# A Nanobody Against a Bacterial ABM Domain Protein

Let's begin with the surface that the binder covered: a patch where helices lay beside strands, mixing methionines, leucines and isoleucines with polar and charged side chains. It belonged to our target, a bacterial ABM domain-containing protein, and a nanobody met it with all three binding loops, CDR1, CDR2 and CDR3. Every structure and binding outcome described here was predicted by computer, not measured.

The target sequence: MVTHLHVGFKIKNYEQWKQGYDASAKLRKASGEISFQVFRNVDDPNTVTVLSAQKSAEKVQAFLDSPDLKARMKAAGIIEMGRMLIMEQMDSGTH

The starting nanobody: EVQLVESGGGLVQPGGSLRLSCVGSGRFFSVLKMGWYRQAPGQEPEFLARITFVGRITYADSVKGRFTISRDLAKSTVYLQMDYLKPEDTAVYYCNADVLLEWEDAWGQGTQVTVSS

The two are predicted to dock like this:
């Protein structure tokens, strides 16, 4: 079953963060990321939310446990974590 | 900036039960994993149980079947249910958290558990 992940961040600078995020794309794919969506809070543009679909909870945990991740996140200018959630998709659609 | 506070320790008879609580504050929902350790005087700290972000639980062999870790993320709390307590379970019990943006784990102050007749 596809696992959905919500991760919030407070960041120093969006362009800096996005460069680091884009640079991690291969690693995230190898860790089972199927898709991602990046959102910026319109009232606080240095608050970012990522929603992603994941193939494997075990690989997600291994990715989150990586020592490299903490260093990469600090280098990308993440100053504070927001909410981290595992979610079940109940519906989707377009109009 | 996760702070942890344990509670629920005390004096209990052999064969009794206790439930320890560890209440987190700050960015508790960014915790990668949480666990319990204990330390008796003059001994090395002992790992007891851990629950990861994705919900995987691990127990030390010494407590498997007697201790149960659980969590309530809405209350920023992790629990250790301890059943069939023995005198050798006497120790200070510590809550521990691995937090995503921190290099060092967060630790609580500890709660004393004494198993004695």

Residues are numbered sequentially along each chain, not by an antibody scheme. Each trial made one mutation in the working design, meaning the best nanobody up to that point, and was judged against it.

## The loops around target Leu64 and Lys70

The first trial was Phe53Ile, in the binder's CDR2. The phenylalanine had rested against target Leu5, Leu64, Met84, Leu85 and Ile86, with its backbone hydrogen-bonded to Gln61. The complex bearing Phe53Ile was predicted to be looser than with the working design. No reliable binding arrangement emerged, so we can only infer that isoleucine covered this nonpolar patch less well than a broad ring.

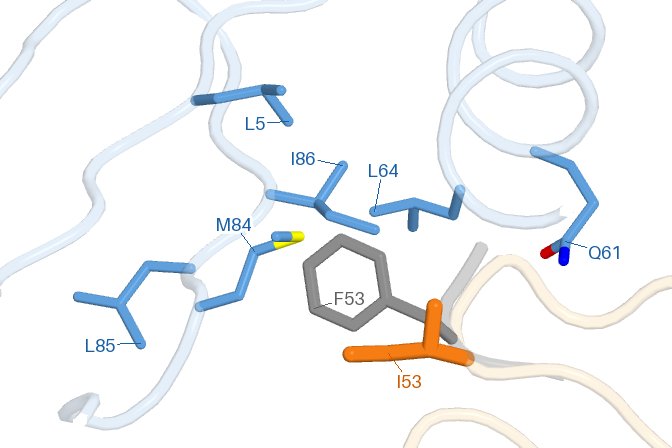
Phe53Ile, with the old side chain gray, the new one orange, and target residues including Leu5, Leu64 and Met84 blue. The close-ups each come from a single predicted structure, whose polar contacts are dashed; only those that persist from model to model count as bonds in the text.

Next came Leu32Ile in CDR1, where the leucine had touched target Leu64. In silico, this variant's affinity improved over the working design. Isoleucine kept that contact and added a backbone hydrogen bond to target Gln61. The two side chains are the same size, but isoleucine branches closer to the backbone, which may have settled the loop more favorably. Ile32 was carried forward.

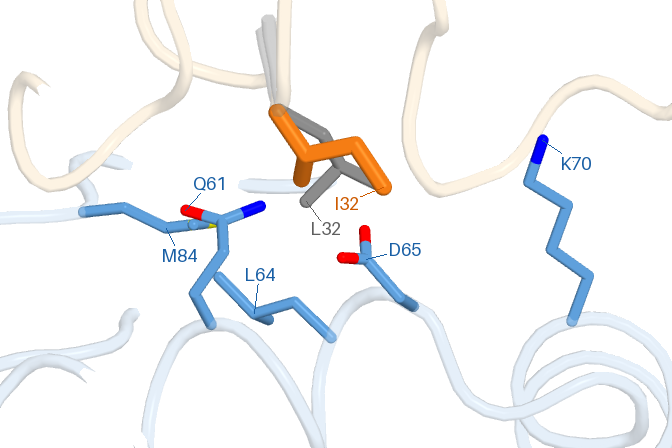
Leu32Ile near target Gln61, Leu64 and Asp65.

Val99Trp took us to CDR3, where the valine's backbone had hydrogen-bonded to target Lys70. The variant was expected to bind about as well as the working design, and valine stayed. Tryptophan made the same bond and nothing more, suggesting that the side chain here had little to do with the target.

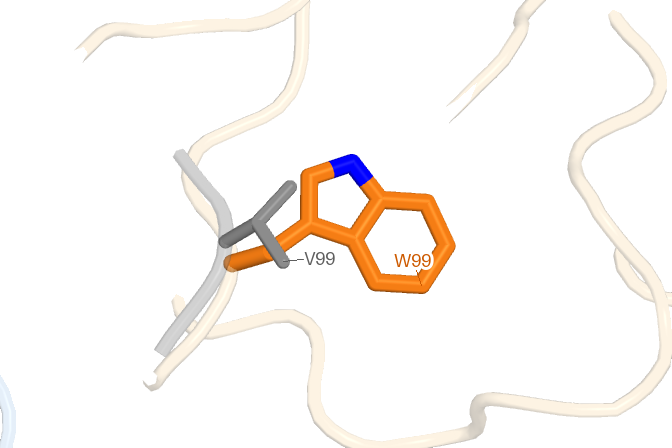
Val99Trp, with no target residue near enough to show.

Back in CDR2, Phe53Leu replaced the ring that had spanned target Leu5, Leu64 and Met84 through Ile86. With this mutation, predicted binding weakened. Leucine retained the backbone bond to target Gln61 but packed only against Met84. The binder's Val54 also lost target Val60 and Ile86, although its Phe29 gained target Met81. Being nonpolar was apparently not enough without the ring's reach.

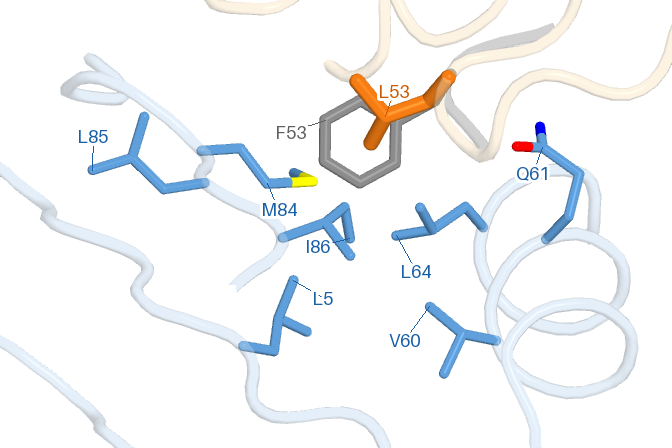
Phe53Leu among target Leu5, Leu64, Met84 and Ile86.

## CDR2 and the helix bearing target Gln61

Arg56Asn exchanged a CDR2 arginine, salt-bridged to target Glu58, for a shorter, neutral residue. Introducing it left the computed affinity essentially unchanged, and the working design kept arginine. Asparagine only grazed Glu58. The bridge was probably worth little, as often happens when water competes for both charges.

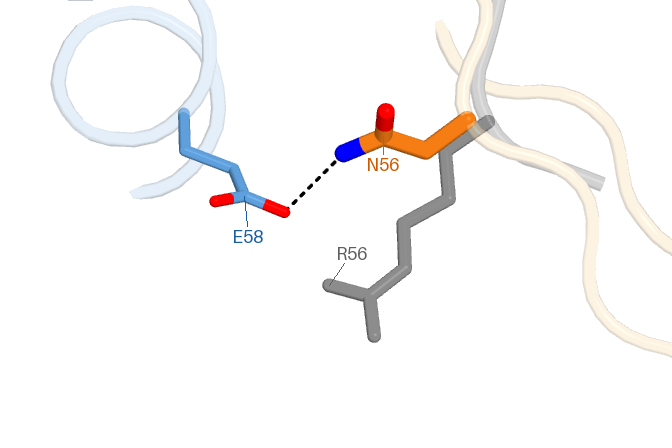
Arg56Asn beside target Glu58.

Two residues away was Val54His. The valine had nestled among target Ala57, Val60, Gln61 and Ile86, with a backbone hydrogen bond to Gln61. The modelled complex was far looser than with the working design. Histidine touched target Ala57, Glu58 and Gln61, but gave up Val60, Ile86 and the bond. Its larger, polar ring seemed unable to sit where valine had.

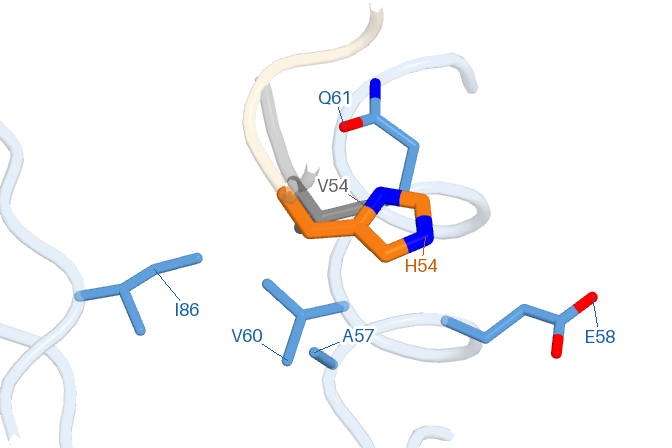
Val54His with target Ala57, Glu58, Val60, Gln61 and Ile86.

Phe53Gly then removed the whole side chain that had lain across target Leu5, Leu64 and the strand around Met84. In silico, affinity declined steeply relative to the working design. The nanobody could not be placed with confidence, leaving no contacts to inspect. Presumably glycine left the patch uncovered, and it may also have made the loop floppier.

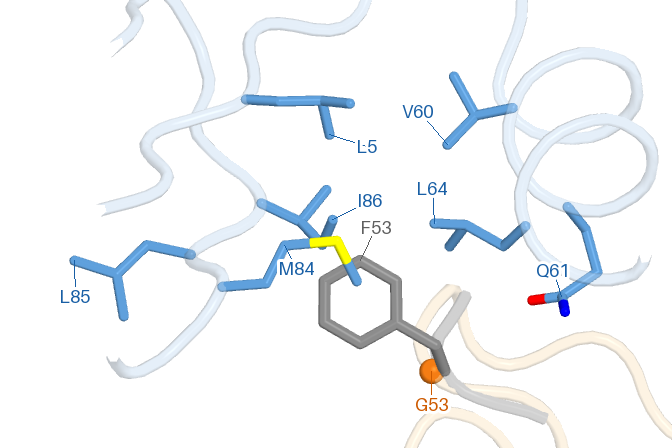
Phe53Gly facing target Leu5, Leu64, Met84 and Ile86.

## The nonpolar surface between helices and strands

Leu100Arg put a positive charge into CDR3, where leucine had contacted target Leu64, Leu69, Met73, Met81 and Met84. The variant was predicted to bind less avidly than the working design. Arginine still reached Leu69, Met73 and Met81 but lost the other two, and the binder's Ile32 lost its bond to target Gln61. Arginine's carbon chain could perhaps stand in partly for leucine, while its charge suited these greasy surroundings poorly.

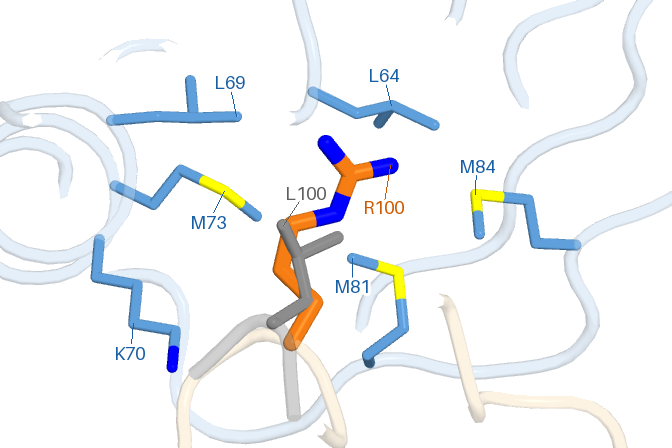
Leu100Arg among target Leu69, Met73, Met81 and Met84.

In CDR2, Val54Phe enlarged the side chain that had met target Ala57, Val60, Gln61 and Ile86. With this mutation, computed binding weakened greatly. Yet phenylalanine kept all of valine's contacts and even reached target Leu5. Notice its neighbors, though: the binder's Phe53 lost Leu5, and its Ile32 lost the bond to Gln61. The extra bulk may have displaced residues that were already well seated.

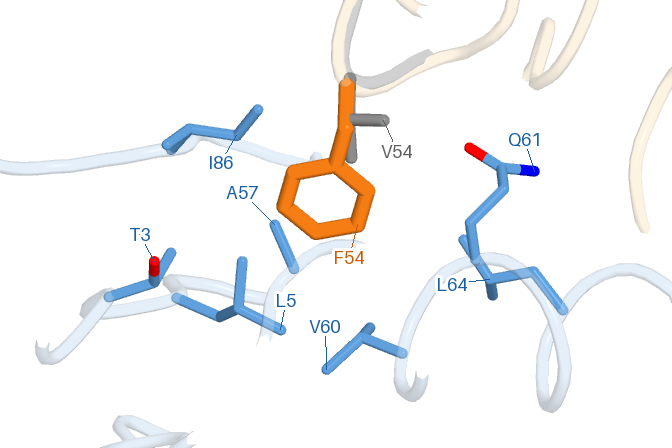
Val54Phe with target Leu5, Ala57, Val60, Gln61 and Ile86.

Leu100Glu gave a negative charge to the CDR3 position that had touched target Leu64, Leu69 and the three methionines. Introducing it sharply decreased the predicted affinity. No dependable model of the complex resulted, but a likely reason was the cost of stripping water from a carboxylate to bury it among nonpolar groups.

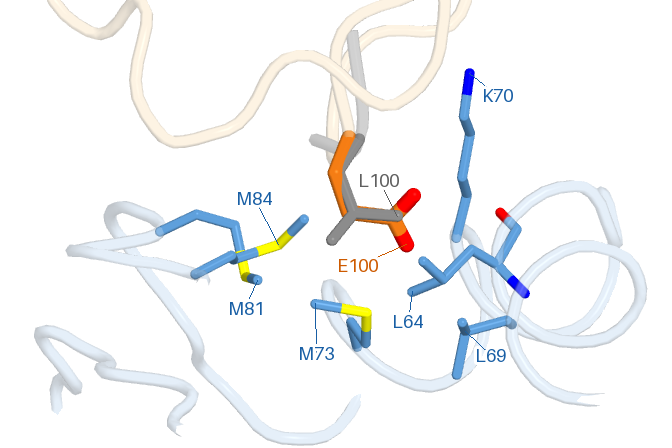
Leu100Glu near target Leu64, Leu69, Met73, Met81 and Met84.

Leu100Val shortened that same leucine by one carbon, within the same cluster of target leucines and methionines. The resulting complex was predicted to be tighter than with the working design. Valine held on to target Met73, Met81 and Met84 but no longer reached either leucine. The binder's Arg27 also lost its salt bridge to target Glu80, and its Leu101 lost target Met73. These losses did not explain the gain; perhaps the compact side chain fitted with less strain. Val100 joined Ile32 in the working design.

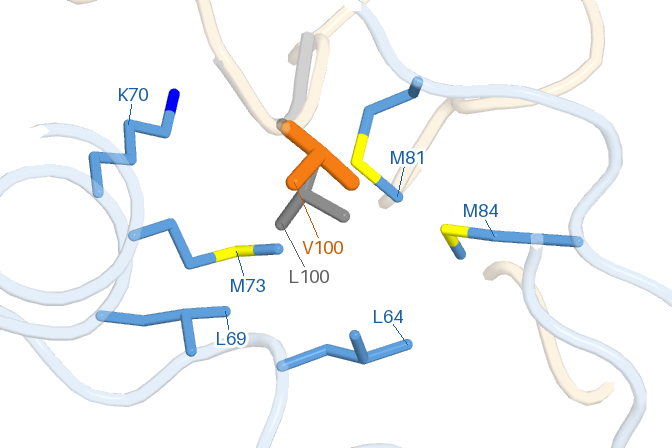
Leu100Val amid target Met73, Met81 and Met84.

Next door in CDR3 came Leu101Trp. The leucine had lain against target Ile78, Glu80 and Met81, with a backbone hydrogen bond to Lys74. In silico, affinity declined relative to the updated working design. Tryptophan preserved the bond and touched target Lys74, Ile78, Ile79 and Met81, but left Glu80. The large ring may have had to shift into a less comfortable position.

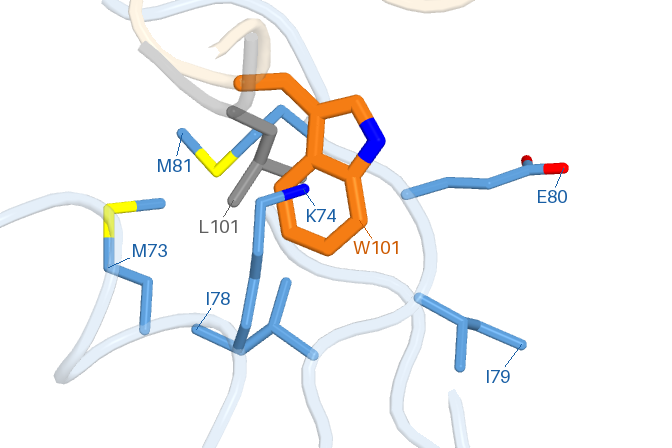
Leu101Trp beside target Lys74, Ile78, Ile79, Glu80 and Met81.

## The helix face from target Ala57 to Asp65

Val54Thr swapped a methyl group for a hydroxyl in CDR2, where valine had packed with target Ala57, Val60, Gln61 and Ile86. The variant was expected to bind far less avidly than the working design. Threonine kept every contact and added a hydrogen bond to Gln61, while the binder's Leu101 regained target Met73, so the contacts alone offered no explanation. Possibly burying the hydroxyl cost more than the new bond repaid. Alongside histidine and phenylalanine, this suggested a site for something both small and nonpolar.

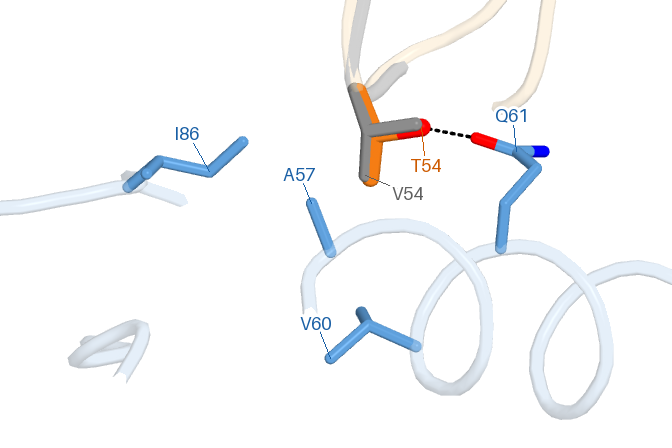
Val54Thr with target Ala57, Val60, Gln61 and Ile86.

In CDR1, Ile32Asp replaced the residue that had leaned on target Leu64 and bonded through its backbone to Gln61. With aspartate there, modelled binding weakened severely. It still touched Leu64 and hydrogen-bonded to Gln61, but its charge sat close to target Asp65. The binder's Val99 lost its bond to target Lys70, while its Arg27 regained the bridge to target Glu80 and bonded to the backbone of Met81. Repulsion between the aspartates, with a poorer match to Leu64, plausibly outweighed those gains.

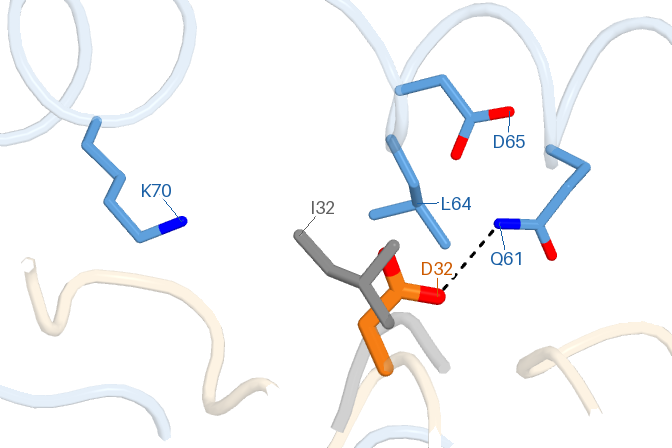
Ile32Asp near target Gln61, Leu64, Asp65 and Lys70.

## The surface from target Lys70 to Met84

Arg27Lys traded one positive CDR1 residue for another. In the working design, the arginine had only brushed target Ile79, Glu80 and Met81. Introducing lysine left the predicted affinity about the same, and it was not adopted. It did settle against Glu80, but this seemed to be a peripheral contact of little value.

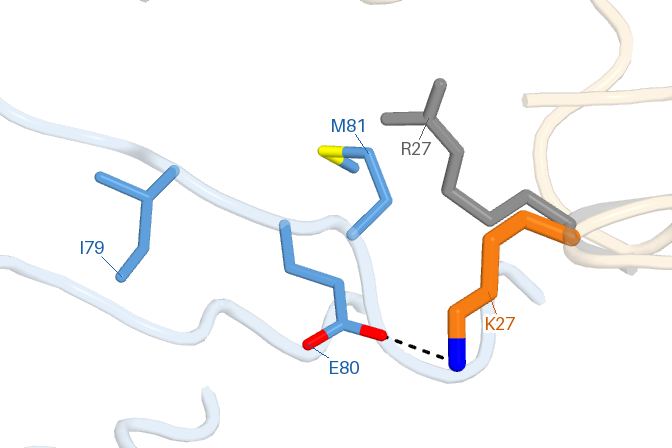
Arg27Lys alongside target Ile79, Glu80 and Met81.

Val100Tyr placed an aromatic ring where the CDR3 valine had met target Met73, Met81 and Met84. The complex was computed to be much looser than with the working design. Tyrosine kept all three and added target Leu64, but the binder's Ile32 and Val99 lost their backbone bonds to the target. Its Leu101 moved from target Glu80 to Lys70, and its Arg27 picked up Glu80. The ring was probably too large to fit without disturbing the surrounding loops.

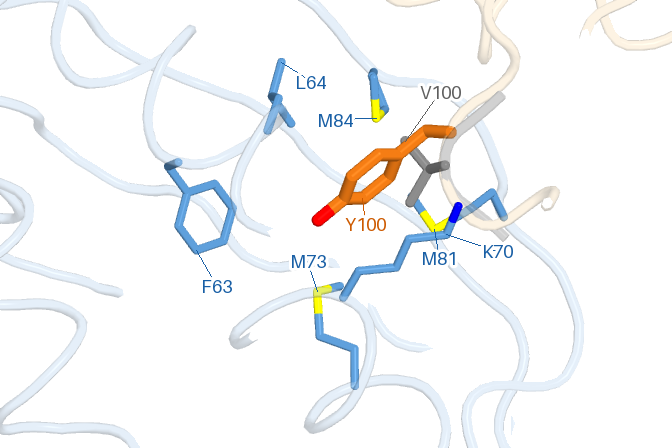
Val100Tyr among target Leu64, Met73, Met81 and Met84.

Glu102Asp shortened an acidic CDR3 residue whose backbone had hydrogen-bonded to target Lys70. In silico, affinity fell far below that of the working design. The bond survived, while the binder's Phe29 lost target Gly82 and its Phe53 lost target Leu5. Those distant changes hardly accounted for so large an effect. Aspartate has different backbone preferences from glutamate and may have altered the loop's shape.

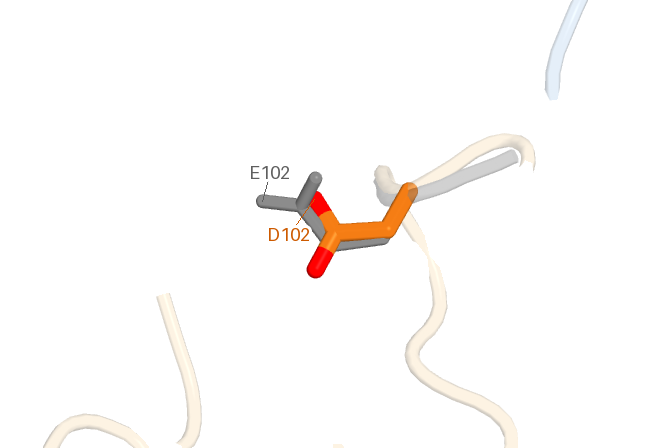
Glu102Asp, with no target residue close enough to appear.

## What this target wants from a binder

The best design overall carried Leu32Ile and Leu100Val, and it was predicted to bind far better than the starting nanobody. Its interface was modelled with moderate confidence.

The final sequence: EVQLVESGGGLVQPGGSLRLSCVGSGRFFSVIKMGWYRQAPGQEPEFLARITFVGRITYADSVKGRFTISRDLAKSTVYLQMDYLKPEDTAVYYCNADVVLEWEDAWGQGTQVTVSS

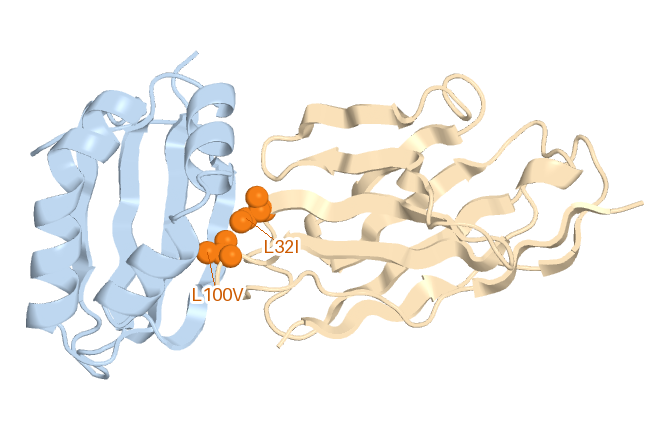
The whole final complex, with the target pale blue, the binder pale orange, and the side chains from Leu32Ile and Leu100Val as orange spheres.

So what should we take away? The predictions favored nonpolar side chains of closely matched size. In the binder's CDR2, that meant an aromatic Phe53 across target Leu5, Leu64 and Met84 through Ile86, and a small Val54 beside target Val60 and Ile86. In CDR1, it meant Ile32 against target Leu64. In CDR3, it meant a compact Val100 among the target's methionines, with Leu101 preferred over tryptophan beside it.

Polar contacts surrounded that core. Target Gln61 bonded to the backbones of binder residues 32, 53 and 54, and target Lys70 to those of 99 and 102. The binder's Lys33 and Asp98 formed salt bridges with target Asp65 and Lys70, respectively, though neither was tested by mutation. Binder positions 27, 56 and 99 each tolerated the one substitution tried.

The predictions argued against removing the binder's ring at 53, adding bulk at 54, 100 or 101, putting polarity at 54 or charge at 100, placing an acid at 32, and shortening Glu102. Above all, they favored a comfortable fit, since several mutations that gained a contact still lost predicted affinity.